Q: The target is the phage XkdN-like protein: MTIKKEYNVNDFLAENVKQERLTKEIKITGYKEPFVIQSITSEEFDQLQKQATSRMISKKTYQEVEKSDSNKFTDLLIEKSVVVPNLHDEKLQKSWGCIAEPAKMLRKMIAKAGEYGDLLEAISEISGFDADKLSNFVEIAKN

The starting minibinder is: SEKEKILKKLKKKLKKLKKEEKKLISKIKEAGKENLKNKKKSPKETFTKVQRPINITVFVYQVKRNKVINKIKEVLKQ

Co-folded model of the target and the binder:
Amino acid sequence: MTIKKEYNVNDFLAENVKQERLTKEIKITGYKEPFVIQSITSEEFDQLQKQATSRMISKKTYQEVEKSDSNKFTDLLIEKSVVVPNLHDEKLQKSWGCIAEPAKMLRKMIAKAGEYGDLLEAISEISGFDADKLSNFVEIAKN
Amino acid sequence: SEKEKILKKLKKKLKKLKKEEKKLISKIKEAGKENLKNKKKSPKETFTKVQRPINITVFVYQVKRNKVINKIKEVLKQ
Repeated sequence: MTIKKEYNVNDFLAENVKQERLTKEIKITGYKEPFVIQSITSEEFDQLQKQATSRMISKKTYQEVEKSDSNKFTDLLIEKSVVVPNLHDEKLQKSWGCIAEPAKMLRKMIAKAGEYGDLLEAISEISGFDADKLSNFVEIAKN
Repeated sequence: SEKEKILKKLKKKLKKLKKEEKKLISKIKEAGKENLKNKKKSPKETFTKVQRPINITVFVYQVKRNKVINKIKEVLKQ
């Protein structure tokens, strides 16, 4: 059976679609300027997931398998989402004693745990993660 | 005391969130194993279908737990 739906493919062409990042300013106590977060794209999500995945040798089969570190993924997601300040700025990292540890540095920079929690929530919202539909993931994995 | 009753309820909620996360992740993994077995998909395809939901789930539950932890900290300061 063929499903028929009328639409204009021109509405979906890359040249006819503006893709702009969502951004949001988050005021954090102790800083003159607000922090700024951005939404991430599906392509960027996949790149972060790949960065958090390592190749390991299975002790059972002695074959290469992929193993993901979800905690590393969440740190990478936070690092990618925060654009102001630049968490990869070397001068900033040195100032906080957190060379090459941008997620740890961010946790130190935000003294009020409530404000850190607000930042995480805003990151989840701006990138469109639907907290109310997590159970649907079981069905998605089945198919 | 009232303070102690509130803290106990919040700590129970924190434990419940941890159990919910583990249960959901386990169900996602089991569904992926069945998909691999029944539909003859490659291990890489199954890994991708399973790991993306897991990563989102872990992050969302981190957000949920931080909210409860912050409420606990507020109660302790009163």

A: All structures and binding effects here come from computation, not measurement.

Q: With the starting design as the reference, which way does F47S/R52M/I56L shift affinity?

A: Sharply downward, by prediction, so the reference stays. In it, binder Phe47 rests on target Thr53, Glu66 and Ser68, binder Arg52 forms a salt bridge with target Asp46, and binder Ile56 sits among target Phe45, Phe129 and Phe137. The variant cannot be placed reliably on the target, and no single mutation can be blamed.

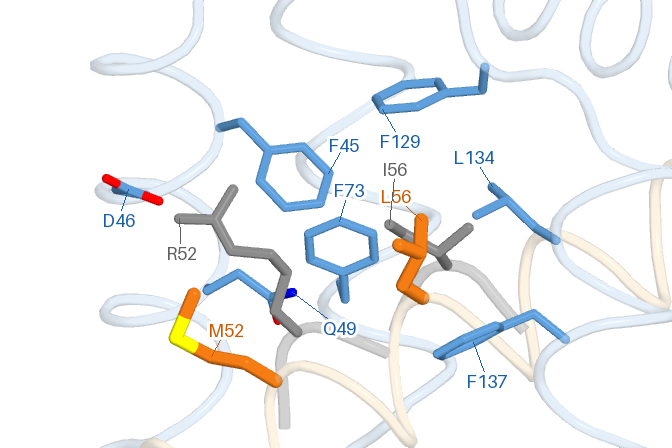
I56L and R52M near target Phe45, Asp46, Phe129 and Phe137, with old side chains gray, new ones orange and target residues blue. Only one of the repeated predictions is pictured each time, with dashes for its possible hydrogen bonds; the text goes by what most predictions agree on, which may be fewer bonds.

Q: Would the binder bind better or worse after P53L/V58H?

A: Better, in the prediction, and this becomes the reference. Both mutations lie in the binder's second helix. Pro53 touches only target Phe137, whereas Leu53 also reaches target Ile140 and Ala141. Binder His58 keeps valine's contact with target Ser70 and adds a hydrogen bond to target Asn71. Removing proline may also steady the helix.

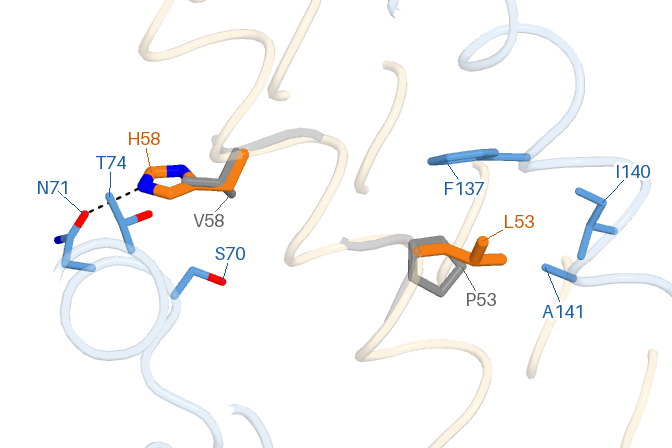
V58H and P53L beside target Ser70, Asn71, Phe137, Ile140 and Ala141.

Q: Is N38K/T48D bad news for binding?

A: Neither good nor bad: predicted binding is similar, and the reference stays. Binder position 38 makes no lasting target contact either way. Binder Asp48 keeps threonine's backbone hydrogen bond to target Gln49, and its closeness to the similarly charged target Glu66 seems tolerated.

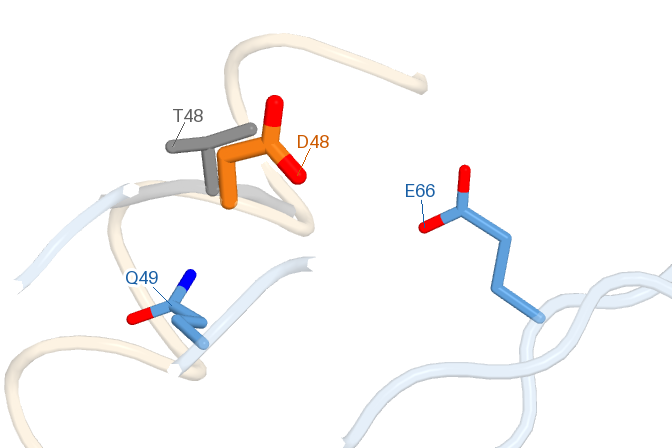
T48D with target Gln49 and Glu66.

Q: In which direction does A31Q/K49I/T57Y move affinity?

A: Far downward, as modelled, so these are dropped. Binder Tyr57 gains hydrogen bonds to the backbone of target Leu134 and Ser135, but Ile49 cannot make lysine's bonds to the backbone of target Ile140 and Asn143. In the binder's first helix, Gln31 loses alanine's packing against target Val138 and Ala141. The losses apparently outweigh the gains.

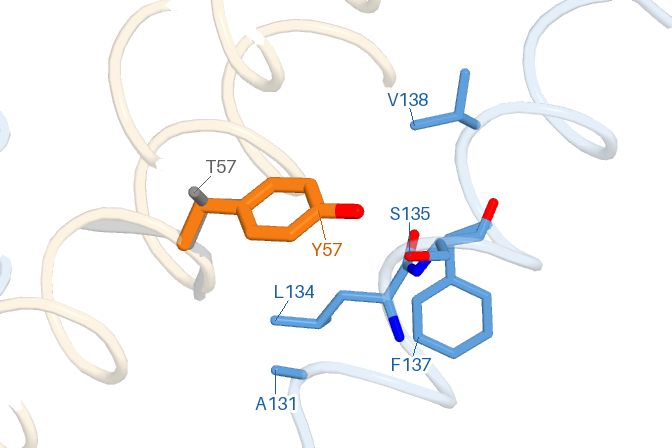
T57Y beside target Leu134, Ser135 and Val138.

Q: Is binding better or worse after L24D/I28W/K67R?

A: It is predicted to be much worse, and the reference holds. Binder Asp24 nearly loses leucine's contact with target Leu134, and a charge probably suits that nonpolar spot poorly. Binder Trp28 spreads beyond target Phe137 onto Leu134 and Val138, while binder Arg67 retains the salt bridge to target Glu121 but loses the packing there.

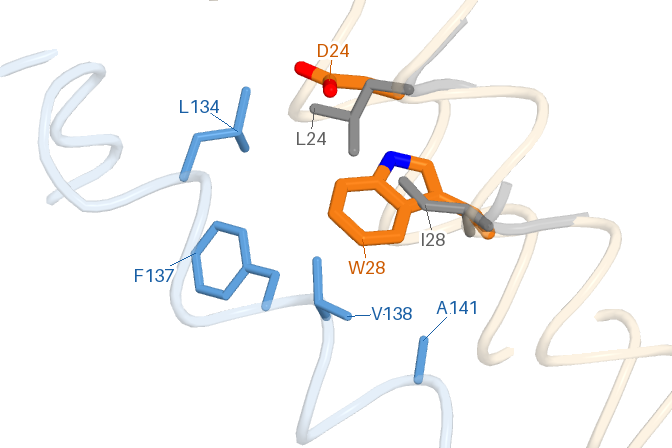
I28W and L24D near target Leu134, Phe137 and Val138.

Q: Does R52K/I56A hurt binding?

A: Yes, predicted binding weakens, so neither is kept. Binder Lys52 preserves the salt bridge to target Asp46, while Ala56 loses isoleucine's reach to target Phe45. An underfilled aromatic pocket is a plausible cause, though this round does not separate the mutations.

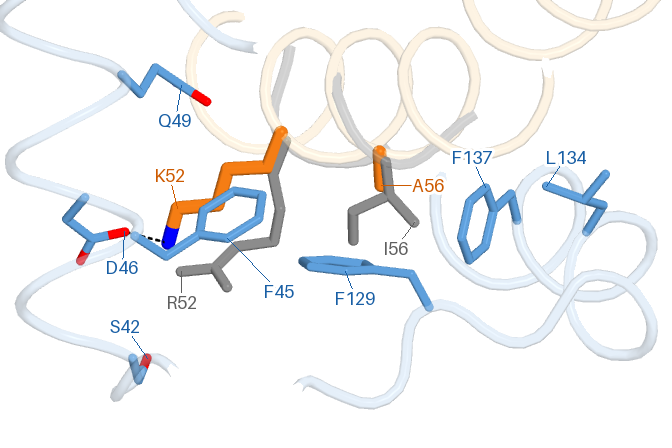
R52K and I56A among target Phe45, Asp46, Phe129 and Phe137.

Q: Which way does affinity go with I28V/F59D?

A: The computed affinity falls steeply, and the pair is discarded. In the reference, binder Ile28 touches target Phe137, and binder Phe59 nestles among target Thr74, Leu77, Ile123, Ser124 and Phe129. The variant has no dependable bound structure, but burying aspartate in that largely nonpolar pocket would probably be costly.

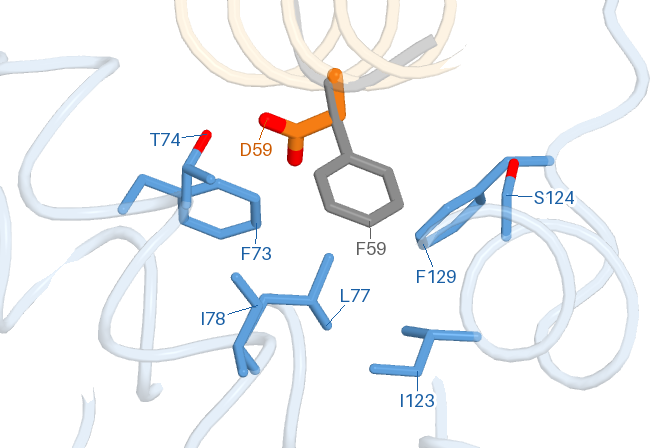
F59D overlaid on the reference's pose, among target Thr74, Leu77, Ile123 and Phe129.

Q: Would I28L/A31F/K64I make binding stronger or weaker?

A: Much weaker, by prediction, leaving the reference unchanged. Binder residue 28 shifts from target Phe137 to Val138, and Phe31 keeps only target Ala141 of alanine's partners. Binder Asn35 and Lys49 also lose hydrogen bonds to the target backbone, suggesting that the ring wedges this region apart. Binder position 64 only grazes target Ala131 either way.

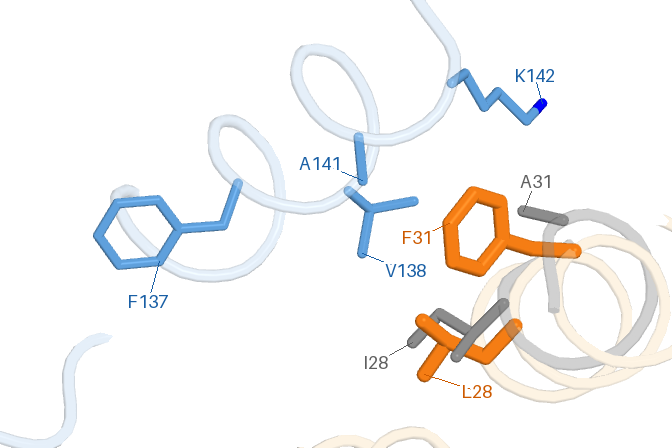
A31F and I28L beside target Phe137, Val138, Ala141 and Lys142.

Q: Is K27L/N55T/V63N bad for binding?

A: Yes, the predicted loss is large, so none carries forward. Binder Asn55 hydrogen-bonds to target Gln49 and Ser70, and threonine keeps only the Gln49 bond. Binder Asn63 loses valine's packing on target Glu121, and binder Leu27 slips off target Val138. Any of these could contribute.

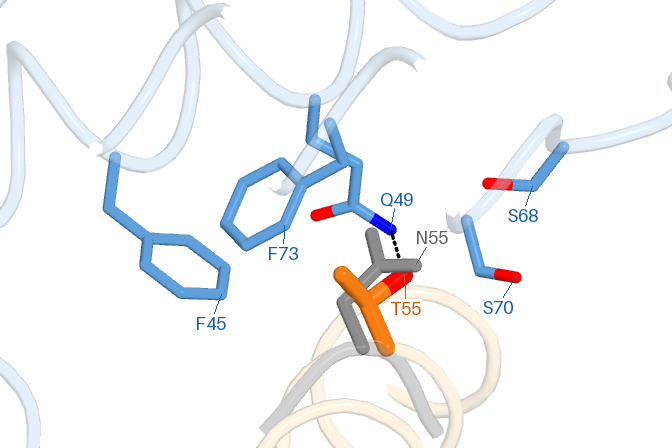
N55T with target Phe45, Gln49, Ser70 and Phe73.

Q: How does A31V/K39Q shift affinity?

A: Downward, as computed, so the reference stays. Binder Val31 loses alanine's contact with target Val138, perhaps because a branched side chain fits poorly here. In the binder's loop, Gln39 gives up lysine's packing and hydrogen bond with target Asn143.

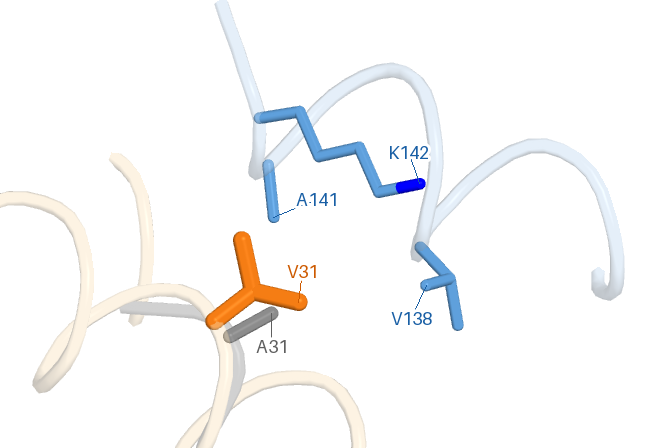
A31V beside target Val138, Ala141 and Lys142.

Q: Would the binder do better or worse with A31W/N35E/K67R?

A: Far worse in predicted binding, and these are set aside. Binder Trp31 hydrogen-bonds to the backbone of target Ala141 but leaves Val138, and binder Ile28 and Lys49 lose contacts too, again suggesting crowding. Binder Glu35 loses asparagine's bonds to the backbone of target Ala141 and Lys142. Binder Arg67 pairs with target Glu121 as lysine does.

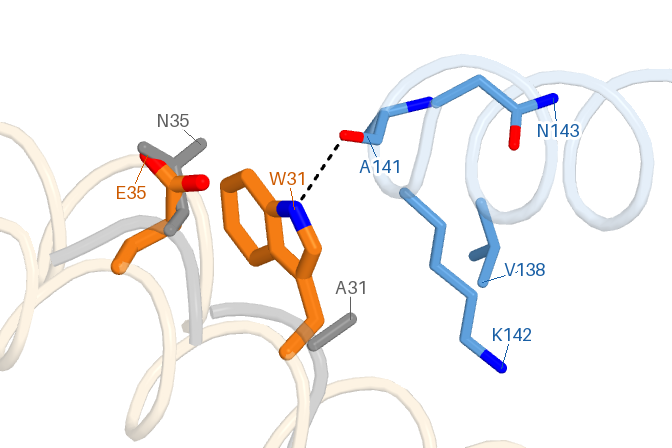
A31W and N35E near target Val138, Ala141 and Lys142.

Q: Is A31G/T48D/N70A bad news for binding?

A: No, predicted binding improves, and this is the new reference. Binder Gly31 only brushes target Ala141 and Lys142, but binder Ile28 now reaches target Val138 and binder Glu34 meets target Lys142, so the helix may settle closer. Binder Ala70 still touches target Ala113, without asparagine's hydrogen bond, and Asp48 keeps the backbone bond to target Gln49. The credit belongs to the set.

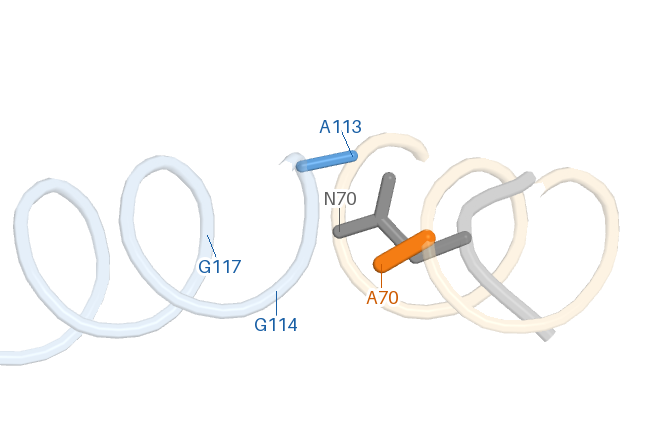
N70A beside target Ala113, Gly114 and Gly117.

Q: Which way does D48T/L53N move affinity?

A: Downward, in the prediction, so neither is adopted. Binder Asn53 keeps target Phe137 but loses Ile140 and Ala141, a patch that probably favors leucine's nonpolar bulk. Binder Thr48 removes the like charge near target Glu66, yet any relief is too small to compensate.

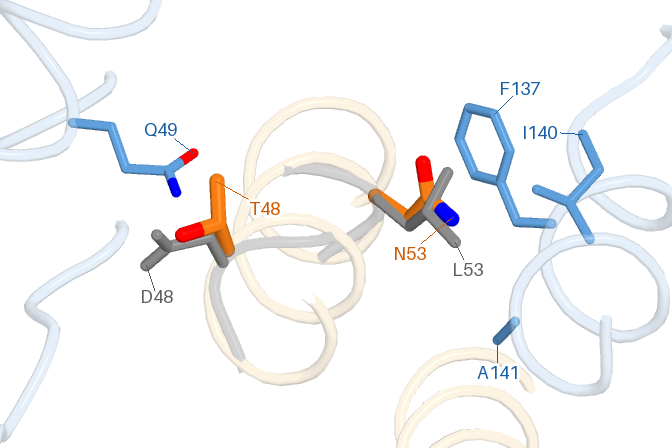
L53N and D48T with target Gln49, Phe137, Ile140 and Ala141.

Q: Is binding better or worse with K44R/D48P/V60L?

A: Neither; it is expected to be similar, and the reference stays. Binder Leu60 adds target Phe129 to valine's contacts with Ala131 and Leu134, while binder Arg44 loses lysine's salt bridge to target Glu66. These may cancel. Even proline at binder position 48 keeps the backbone bond to target Gln49.

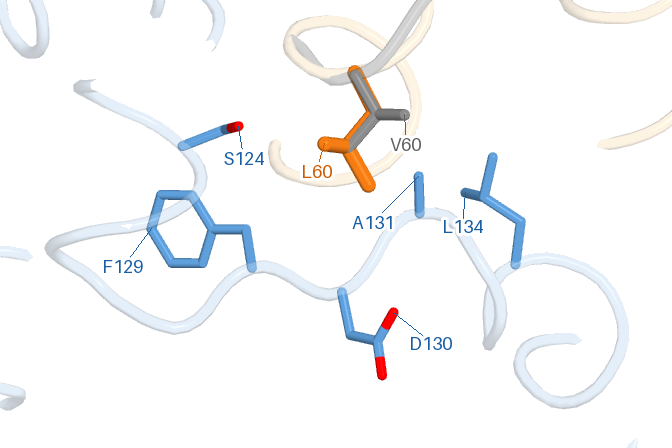
V60L among target Phe129, Ala131 and Leu134.

Q: Does Q62K/K64A/N66Q hurt binding?

A: No, it is predicted to help, and it becomes the reference. Binder Lys62 lies against target Thr74 and Leu120, which glutamine hardly reaches. Binder Gln66 keeps target Tyr116 and Leu120, adds Gly117, and hydrogen-bonds to the backbone of Ala113. The longer side chains plausibly close gaps, while binder Ala64 gives up only a faint touch on target Ala131.

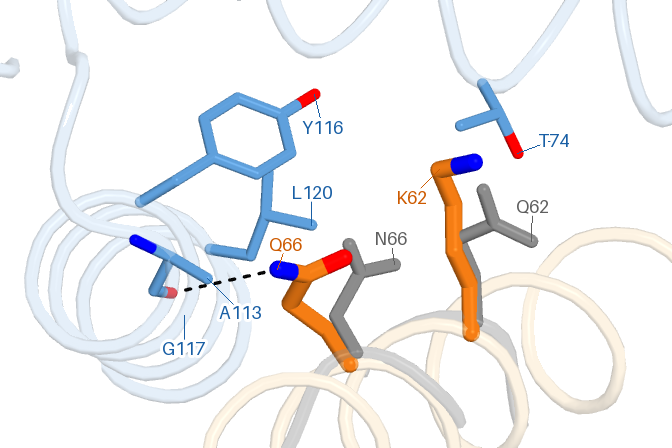
N66Q and Q62K near target Thr74, Ala113, Tyr116 and Leu120.

Q: In which direction does L53K/F59Y shift affinity?

A: Downward, as modelled, so the reference holds. Binder Lys53 loses all of leucine's packing. Binder Tyr59 stays in the pocket and hydrogen-bonds to the backbone of target Leu120, but loses target Phe129. The new bond apparently cannot repay the lost contacts.

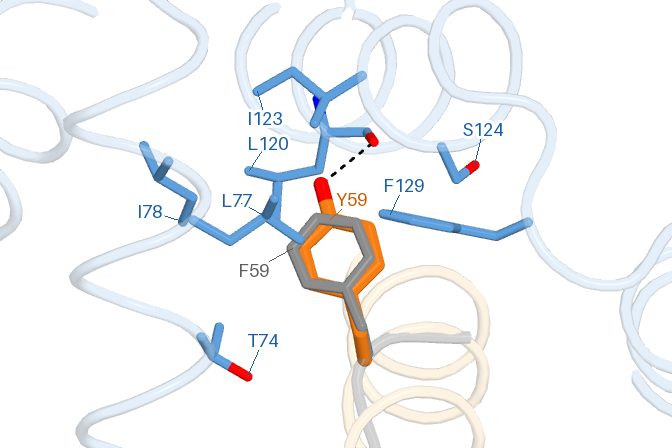
F59Y among target Leu77, Leu120, Ile123 and Phe129.

Q: Would the binder bind better or worse after K39G/L53P/H58V?

A: Worse, by prediction, and these are dropped. Binder Pro53 loses target Ile140 and Ala141, and binder Val58 loses the hydrogen bond to target Asn71, undoing the second round's gains. Binder Gly39 forfeits only a marginal contact with target Asn143.

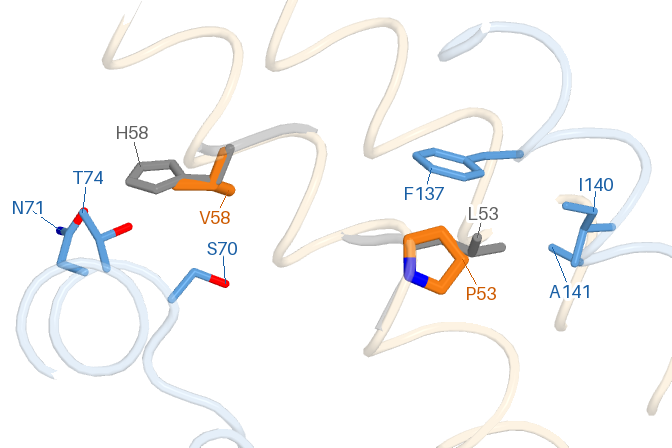
H58V and L53P beside target Ser70, Asn71, Phe137 and Ile140.

Q: Is N35G/Y61F bad for binding?

A: Neither bad nor good: predicted affinity is about level, and the reference stays. Binder Phe61 rests on target Leu134 as tyrosine does. Binder Gly35 loses asparagine's hydrogen bonds to the backbone of target Ala141, Lys142 and Asn143, though a new bond from binder Lys41 to target Asn143 may compensate.

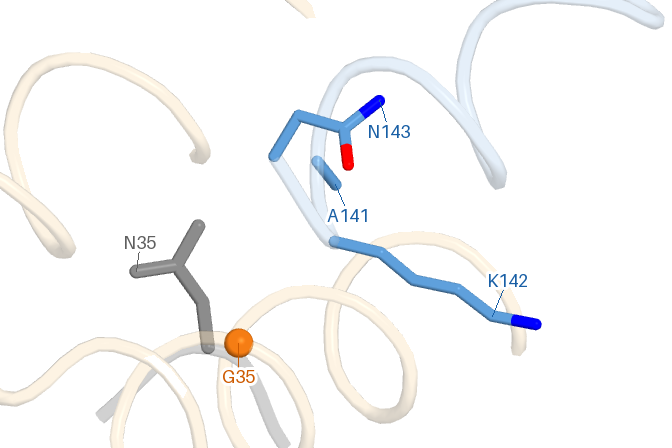
N35G near target Ala141, Lys142 and Asn143.

Q: Which design is best overall?

A: The one carrying A31G/T48D/P53L/V58H/Q62K/K64A/N66Q/N70A, which is predicted to bind far better than the start and has a confidently modelled interface. Its sequence is: SEKEKILKKLKKKLKKLKKEEKKLISKIKEGGKENLKNKKKSPKETFDKVQRLINITHFVYKVARQKVIAKIKEVLKQ

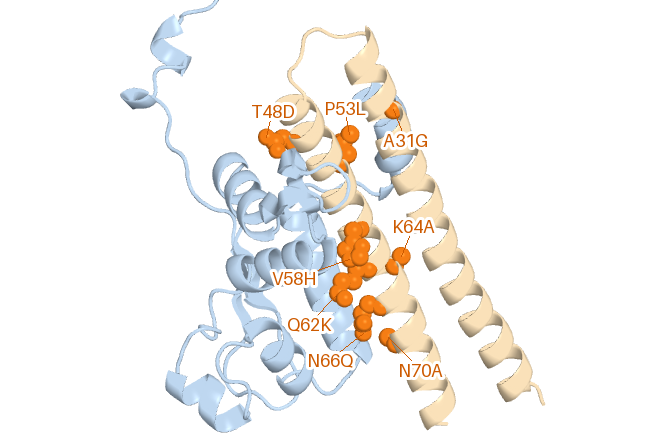
The final complex, with the target pale blue, the binder pale orange and side chains that differ from the start as orange spheres.

Q: What does this target want from a binder?

A: The predictions favor a nonpolar core on the binder's second helix: Phe59 in the pocket around target Leu77 and Ile123, Ile56 among the target's phenylalanines, and Leu53 across target Phe137, Ile140 and Ala141. On the first helix, they favor Leu24 and Ile28 against target Leu134, Phe137 and Val138, with glycine or alanine at binder position 31.

Around that core, they favor hydrogen bonds from binder Asn55 and His58, the reach of binder Lys62 and Gln66, and positive charges at binder positions 52 and 67 facing target Asp46 and Glu121. Binder position 48 is permissive, probably because it bonds through its backbone.

They disfavor anything larger than alanine at binder position 31, aspartate at 24 or 59, proline or polar residues at 53, a small residue at 56, and the loss of Lys49's hydrogen bonds. Since every round combines mutations, each of these preferences is an inference.